The target is a TfoX N-terminal domain-containing protein. Its binding site combines a methionine-rich surface of strands and loops with several charged side chains, and the binder is an antibody Fv. All structures and binding effects described here are predictions, and nothing has been measured.

Target sequence: MKYNETLALRVAERLMHIPDVEEKEMFSGLVFMVNGKMCIGVSKESMMVRLDPNILENLSDKDGWQQMVMGDRPMKGYISVLEDVLVRNDELDFWVNLALSFNPLAKASKRNNRKAANL

Starting Fv: VH: QVQLVQSGAEVKKPGSSVKVSCKASGYTPEIYDDSWVRQAPGQGLEYLGYILDFFQFDNYNDKFKGRVTITADKSTSTAYMELSSLRSEDTAVYYCARELPKDDDILENVWGQGTMVTVSS VL: DVVMTQSPLSLPVTLGQPASISCRSSQSLVNSNGDSALYWFQQRPGQSPRRLIYKISKRDSGVPDRFSGSGSGTDFTLKISRVEAEDVGVYYCMQVNEEPDTFGQGTKLEIK

Computed backbone of the complex, before any changes:
Amino acid sequence: MKYNETLALRVAERLMHIPDVEEKEMFSGLVFMVNGKMCIGVSKESMMVRLDPNILENLSDKDGWQQMVMGDRPMKGYISVLEDVLVRNDELDFWVNLALSFNPLAKASKRNNRKAANL
Amino acid sequence: QVQLVQSGAEVKKPGSSVKVSCKASGYTPEIYDDSWVRQAPGQGLEYLGYILDFFQFDNYNDKFKGRVTITADKSTSTAYMELSSLRSEDTAVYYCARELPKDDDILENVWGQGTMVTVSS
Amino acid sequence: DVVMTQSPLSLPVTLGQPASISCRSSQSLVNSNGDSALYWFQQRPGQSPRRLIYKISKRDSGVPDRFSGSGSGTDFTLKISRVEAEDVGVYYCMQVNEEPDTFGQGTKLEIK
Repeated sequence: MKYNETLALRVAERLMHIPDVEEKEMFSGLVFMVNGKMCIGVSKESMMVRLDPNILENLSDKDGWQQMVMGDRPMKGYISVLEDVLVRNDELDFWVNLALSFNPLAKASKRNNRKAANL
Repeated sequence: QVQLVQSGAEVKKPGSSVKVSCKASGYTPEIYDDSWVRQAPGQGLEYLGYILDFFQFDNYNDKFKGRVTITADKSTSTAYMELSSLRSEDTAVYYCARELPKDDDILENVWGQGTMVTVSS
Repeated sequence: DVVMTQSPLSLPVTLGQPASISCRSSQSLVNSNGDSALYWFQQRPGQSPRRLIYKISKRDSGVPDRFSGSGSGTDFTLKISRVEAEDVGVYYCMQVNEEPDTFGQGTKLEIK
């Protein structure tokens, strides 16, 4: 499998009570869309967390996470948490709750279809 | 080998918009990135922006913020760059670029052939 | 914005001789992970740009080994050990370390 299925199940359990959750399987992992917005990703060795980049200064002393990059470019607002840290349920809960607290503020994909411009 | 094919040249009037397409030939990966760069006649390269559509992530050069929009249609392996409120200074060749799979999960940086956009009255 | 300054802007070179192109950034490109996202591009006459080098010194697929990149911090160099006729074109450095991505102004390499 291209992602850690056990970790994905543990994440899914923590999202069960949310009505609008969609799982999308991708080349490099599984992504949980919450309210139409990317929220959490699970890869083979890590969990991607979408969050408010401004809170990262509060996490400078916390181990096991790093700024996510795509190629060489930093993806501001996205971090990677190592699977080894997430063996503990309280660590998984911490990161999942952090992603969920940001989700209402996250932006969705830009739309090509322009309905509001016609109103 | 996968290629990026861009839409044809356009002549536009000031104040209008242009939408340039960039289509990958053949198979494309589910993760979809797309970058845009332009080159005015006799000038150097200028970054416009890029998207990682799967992650709902975009990055635009602040010089063009509000005028440039990059979108993607995964079903056709096509990305679009739209530039609004055109000015004569926007006359340039517009290029798309992507990281595309080559072999064995190796990614290759691939560029489209360029699209000339001429803005004149 | 990070300003990328190339030197020289015009570089006439004799076939078979080495060439060296300098690129300087207005601020350090070393990120907190210790990586620097500096790229080199080649644009042959009438063609689209082609990436030669990523992460300062790593060659892209299919790039001949006569091309090499080096540098750190704010000072970077592209070297061509033996210039060939096909190397004619304009060379650009580019940083992707700090938004927005920015290019140097270009160096035109010509055979004299």

Numbering is sequential along each chain and follows no antibody scheme. Antibody residues carry the prefix VH or VL, and all others belong to the target. At the start, CDR-H2 lies against methionines including M48, M70 and M75, while VL meets the loop bearing D72 and R73. Each mutant is compared with its parent, the best design so far.

What happens when VH Q56D and VH D58E are made together in CDR-H2?

Result: The mutant underperforms in silico, and the parent stays. VH Q56 hydrogen-bonds to the backbone of G36 and M38, and VH D58 forms a salt bridge with K107. Aspartate lacks glutamine's reach and its donor group, which may matter, but the mutant cannot be placed reliably on the target, so its contacts offer no explanation.

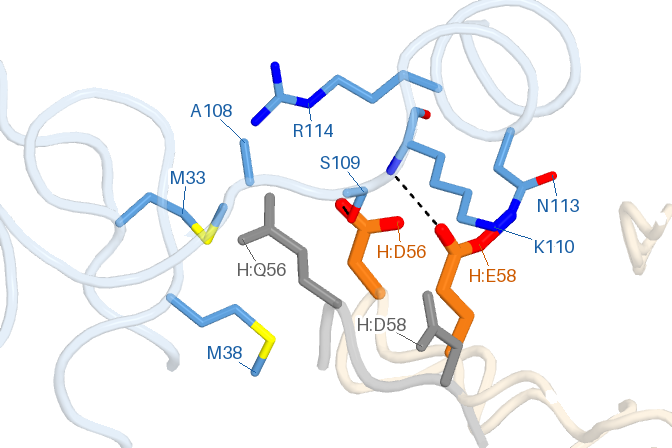
VH Q56D and VH D58E are shown near M33, M38, A108 and S109, with old side chains gray, new ones orange and target residues blue. The close-ups each come from a single predicted structure, whose polar contacts are dashed; the text goes by what most predictions agree on, which may be fewer bonds.

How does VH I31H in CDR-H1 fare alongside VH F55Y in CDR-H2?

Result: The pair roughly matches the parent in silico and is not kept. VH position 31 makes no lasting contact with either side chain. At VH 55, tyrosine retains M48, M70, M75 and the main-chain hydrogen bond to Y78, exchanging M68 for M38. Both rings appear to suit this surface.

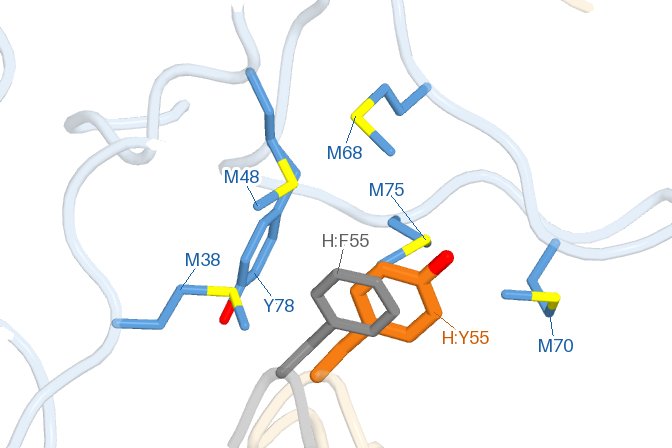
VH F55Y is shown with M38, M48, M68, M70, M75 and Y78.

What about changing the neighboring rings through VH F54A and VH F57Y?

Result: This mutant outperforms in silico and becomes the parent. VH F54 lay against M26 and V31, whereas alanine touches F27, as VH E30, VH I31 and VH F55 now do. VH Y57 keeps M75 and Y78, adding packing against K76 and a hydrogen bond to its backbone. Less bulk may let F27 settle in, though neither substitution can be credited alone.

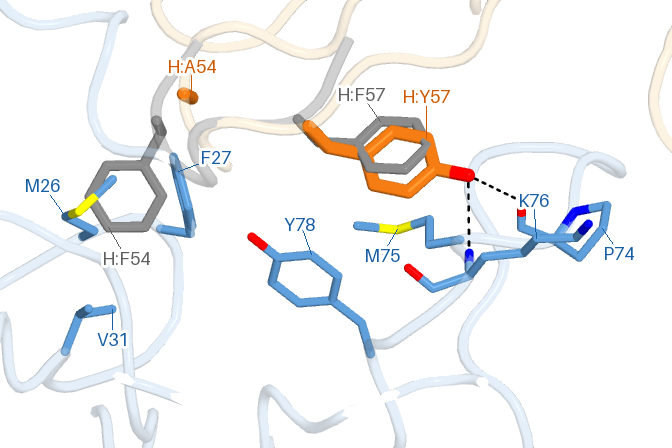
VH F54A and VH F57Y are shown with M26, F27, V31, M75, K76 and Y78.

What comes of placing tyrosines in CDR-H3 and CDR-L1, with VH P101Y and VL A37Y?

Result: Together they outperform in silico, and both carry forward. The proline had no stable contact, but VH Y101 rests on M70 and G71. VL Y37 keeps alanine's contact with D72 and reaches P74. VH D104 and VH I106 also engage M70 or G71, suggesting that CDR-H3 now fits this target loop more closely.

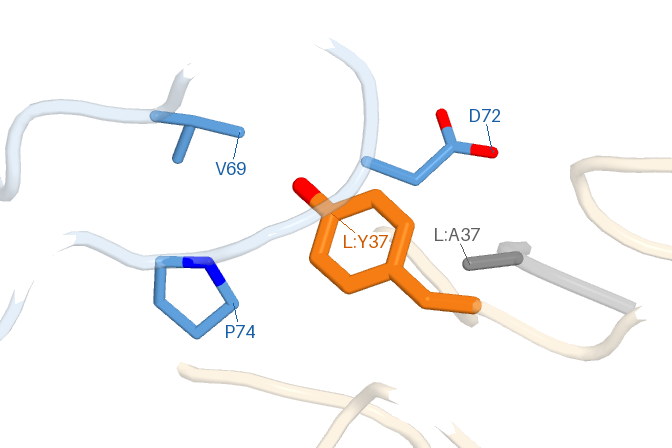
VL A37Y is shown with V69, D72 and P74.

How does CDR-L3 respond to a larger side chain, VL V96W?

Result: The mutant underperforms by a wide margin in silico and is dropped. Tryptophan touches D72 and R73 just as valine does, but packing is lost between VH D104 and M70, VH I106 and G71, and VL Y39 and D72. The bulky indole probably pushes the target loop away from both chains.

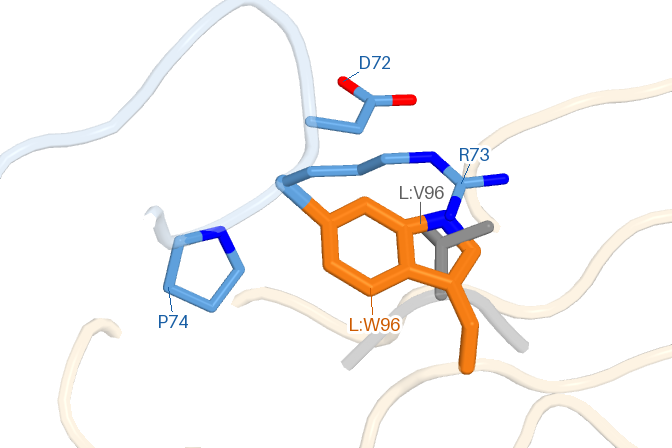
VL V96W is shown with D72, R73 and P74.

What do VH S35P in CDR-H1 and VH A54V in CDR-H2 do together?

Result: They underperform in silico, leaving the parent in place. Proline, like serine, only grazes R73, while valine contacts M26 in place of F27. Despite gains elsewhere, including a salt bridge from VH E99 to R73, VH F55 loses M38 and VH Q56 loses its hydrogen bonding to R50. Either substitution could be shifting CDR-H2.

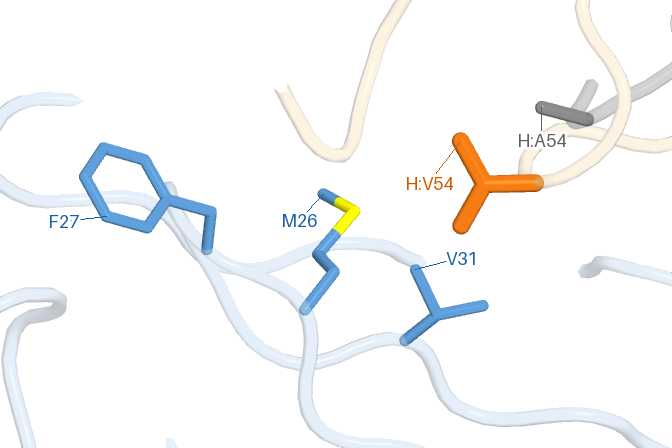
VH A54V is shown with M26, F27 and V31.

What if adjacent CDR-H3 aspartates are replaced, through VH D103G and VH D104F?

Result: The mutant outperforms in silico and takes over as parent. VH position 103 remains at the fringe of M70. VH F104 preserves the M70 contact and the backbone-to-backbone hydrogen bond with G71, and adds M68. An aromatic ring plausibly suits these methionines better than a carboxylate, although the glycine may contribute too.

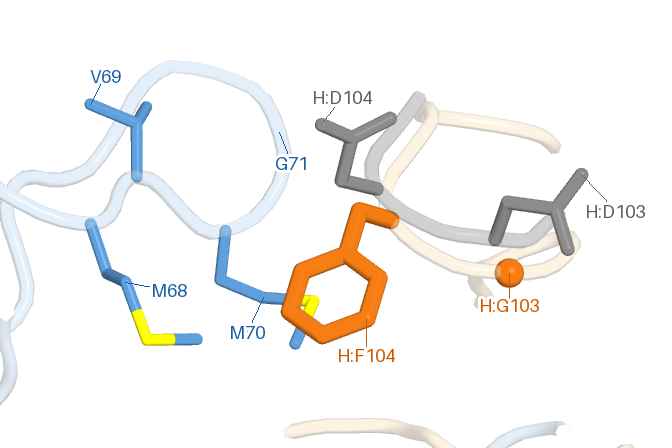
VH D103G and VH D104F are shown with M68, V69, M70 and G71.

Where does VH Y50E in CDR-H2, paired with VL N33S in CDR-L1, leave the design?

Result: It underperforms in silico, so neither substitution is kept. Glutamate forms a salt bridge with R73, where tyrosine had packed, and serine gives up asparagine's faint contact with Q66, Q67 and V69. VH L52 and VH Y57 both lose M75, and the hydrogen bond to K76 disappears. The ring may support neighboring packing in a way a charge pair cannot.

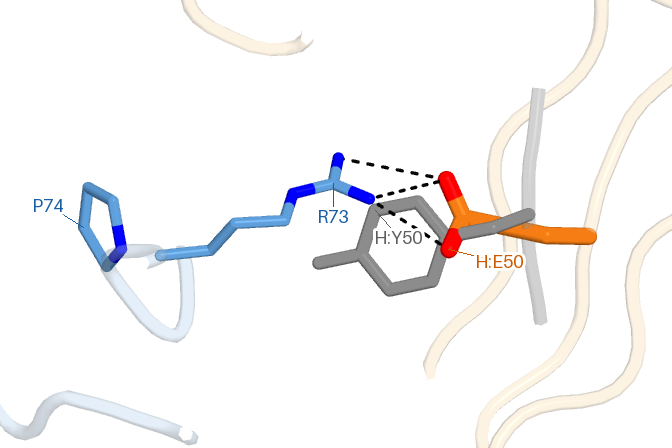
VH Y50E is shown with R73 and P74.

How do VH I106K in CDR-H3 and VL V96I in CDR-L3 compare with the parent?

Result: The combination underperforms in silico and is set aside. Lysine keeps D72 but loses G71, while VL I96 keeps R73 and trades D72 for P74. Farther off, VH F55 gains M68 and VH E30 loses F27. The fit around the target loop may suffer, but the two effects cannot be separated.

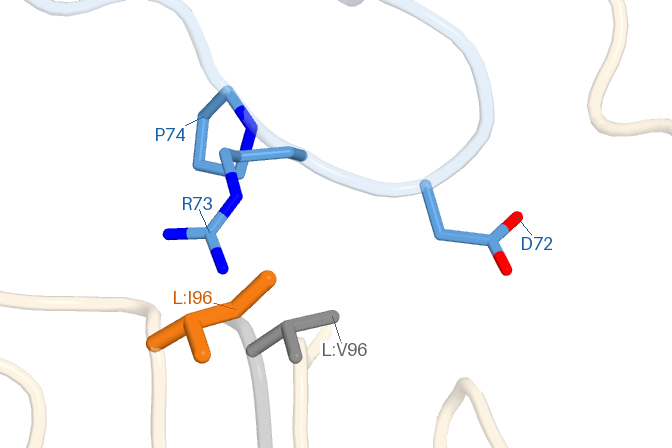
VL V96I is shown with D72, R73 and P74.

What is the effect of VH F55L alone?

Result: Leucine underperforms phenylalanine in silico, and the parent stands. It retains F27, M38, M75 and the main-chain hydrogen bond to Y78, but no longer packs against M48, M70 or Y78. Although hydrophobic, it seems too small to span this patch.

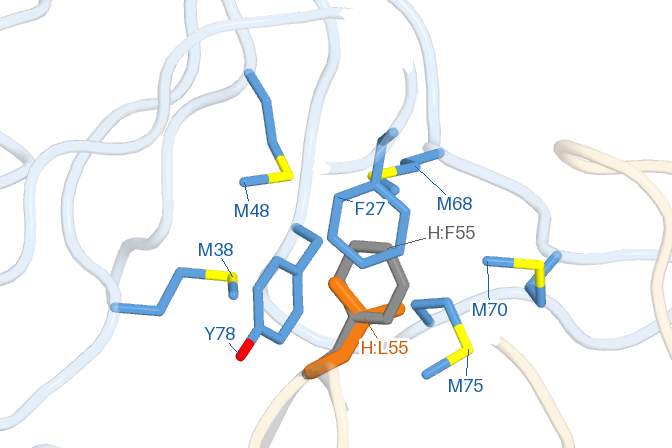
VH F55L is shown with F27, M38, M48, M70, M75 and Y78.

And what is the effect of VH F55Y alone?

Result: Tyrosine outperforms in silico and is carried forward. It gains M26 and gives up packing on Y78 while keeping the hydrogen bond. VH F104 now reaches F27 and S28, although some contacts lapse, including VH A54 with F27. This substitution made little difference earlier alongside VH I31H, so its value may depend on the remodeled surroundings, or the histidine may have masked it.

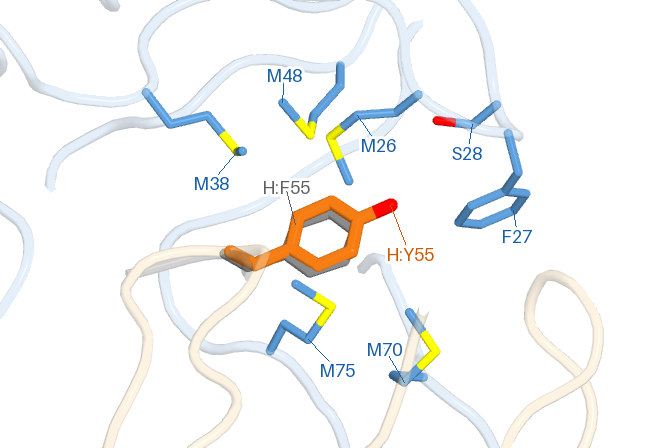
VH F55Y is shown with M26, F27, S28, M38, M48, M70 and M75.

What follows from reversing a CDR-L3 charge with VL E99R?

Result: In silico the mutant underperforms, so glutamate stays. Glutamate lightly brushes P74 and K76, whereas arginine finds no steady partner. Other VL residues gain contacts, but VH Y55 loses M26. A positive charge near K76 may be unfavorable, though such slight contacts leave the cause uncertain.

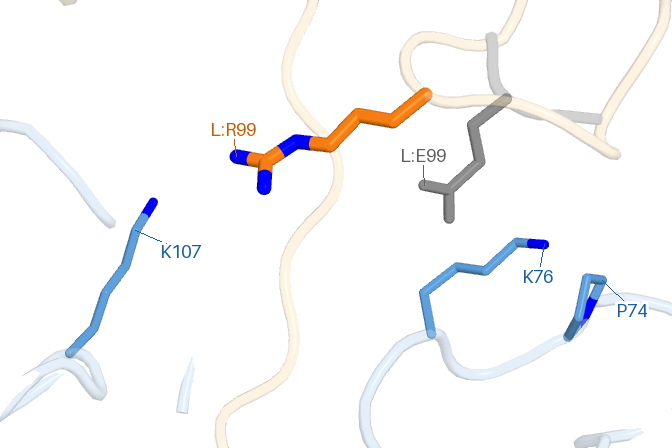
VL E99R is shown with P74, K76 and K107.

How does a charge reversal in CDR-H1, VH D33K, turn out?

Result: It underperforms heavily in silico and is discarded. Aspartate forms a salt bridge with R73, and lysine puts a positive charge beside that same arginine. Turning attraction into repulsion likely outweighs the gains elsewhere, which include a salt bridge between VL E99 and K76.

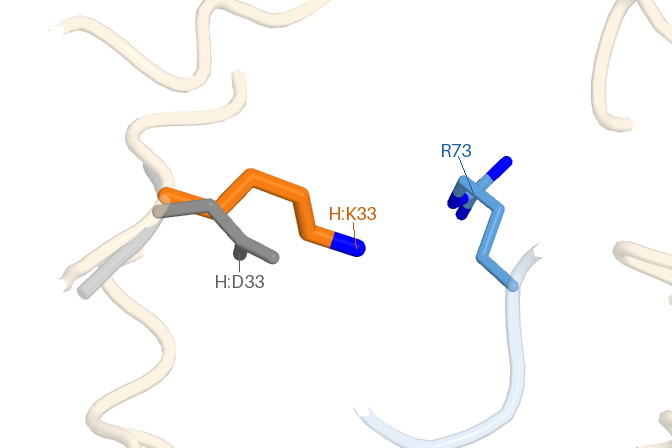
VH D33K is shown with R73.

What if that position keeps its charge, with VH D33E?

Result: Glutamate underperforms in silico, and aspartate remains. The salt bridge with R73 survives, yet VH I31, VH Y55 and VH F104 all lose F27. Accommodating the longer side chain may displace nearby packing, so length appears to matter here as well as charge.

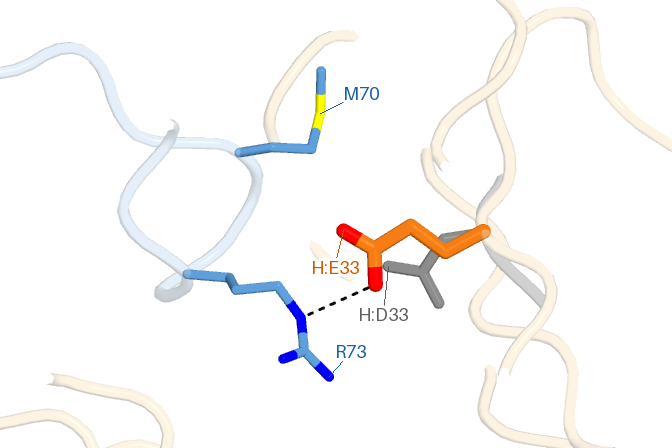
VH D33E is shown with M70 and R73.

What happens in CDR-H2 when VH A54V is combined with VH Q56D?

Result: The pair underperforms in silico and is not retained. VH position 54 makes only marginal contact either way. VH Q56 packs against K37 and A108 and hydrogen-bonds to R50, S109 and the backbone of G36 and M38, while aspartate merely skims Y78. Losing that network is a likely cause, although neither substitution is tested alone.

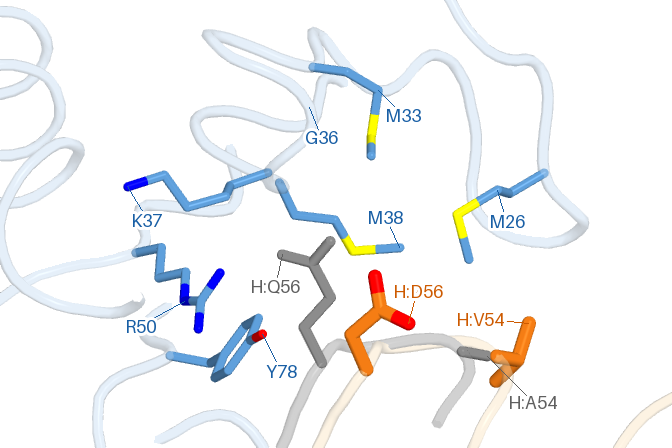
VH A54V and VH Q56D are shown with M26, G36, K37, M38, R50 and Y78.

How does VL Y37A, which returns this CDR-L1 position to its starting residue, fare?

Result: Alanine outperforms in silico, giving a new parent. It keeps D72 and lets go of P74, and VH I106 loses D72. In exchange, VL K55 forms a salt bridge with D72, VH S35 hydrogen-bonds to R73, and the VH Q56 backbone bonds to R50. The smaller residue may leave room for these polar contacts, which suggests that the earlier tyrosine pair owed its advantage to VH P101Y.

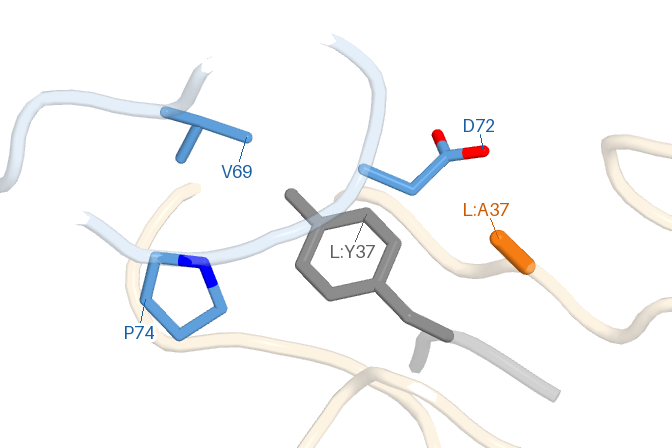
VL Y37A is shown with V69, D72 and P74.

What do two leucines do, VH Y55L in CDR-H2 and VL E99L in CDR-L3?

Result: This mutant greatly underperforms in silico, and the parent is kept. VH L55 loses packing with M26, M70 and Y78, and VL L99 contacts R73 in place of K76. VH F104 also loses S28, though VH D53 gains a salt bridge with R111. Leucine again seems a poor substitute for a ring, and removing the acid near K76 may add to the cost.

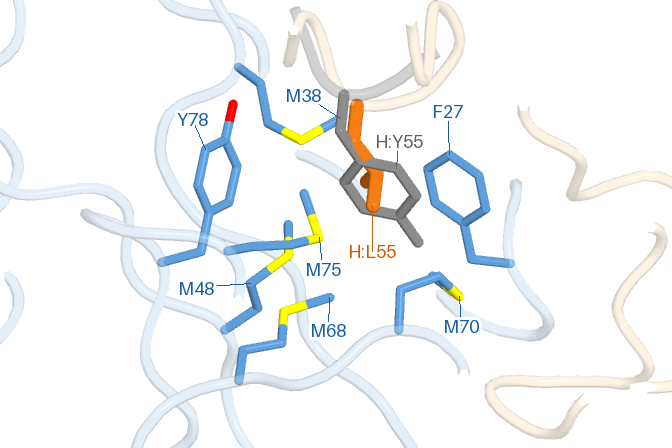
VH Y55L is shown with F27, M38, M48, M70, M75 and Y78.

The best design overall is therefore the parent produced by VL Y37A, which far outperforms the start in silico. Its VH carries F54A, F55Y, F57Y, P101Y, D103G and D104F, and its VL matches the starting chain.

Final Fv: VH: QVQLVQSGAEVKKPGSSVKVSCKASGYTPEIYDDSWVRQAPGQGLEYLGYILDAYQYDNYNDKFKGRVTITADKSTSTAYMELSSLRSEDTAVYYCARELYKGFDILENVWGQGTMVTVSS VL: DVVMTQSPLSLPVTLGQPASISCRSSQSLVNSNGDSALYWFQQRPGQSPRRLIYKISKRDSGVPDRFSGSGSGTDFTLKISRVEAEDVGVYYCMQVNEEPDTFGQGTKLEIK

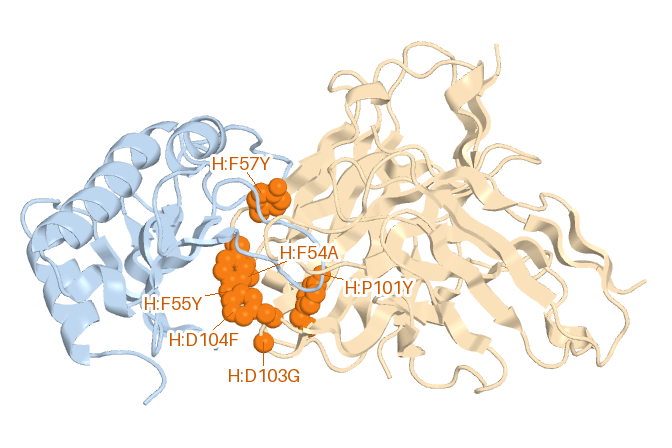
The final complex is shown with the target pale blue, the binder pale orange and the side chains that differ from the start as orange spheres.

What, then, does this target want from a binder? Over F27 and the methionines, the predictions favor aromatic rings, with tyrosine preferred and leucine disfavored at VH 55. VH Y57, VH Y101 and VH F104 extend that cover, with a small alanine at VH 54, though each arrived with a second substitution. Beside this patch, the models favor glutamine at VH 56, whose amide can reach the backbone of G36 and M38.

Around D72 and R73, predicted binding benefits from matched charge and modest size. R73 is met by the short acid VH D33, along with VL D101 and the ring of VH Y50, while D72 pairs with VL Y39 and VL K55. The predictions favor keeping alanine at VL 37 and valine at VL 96, and they argue against large rings at those positions, a longer acid at VH 33, and positive charge at VH 33 or VL 99.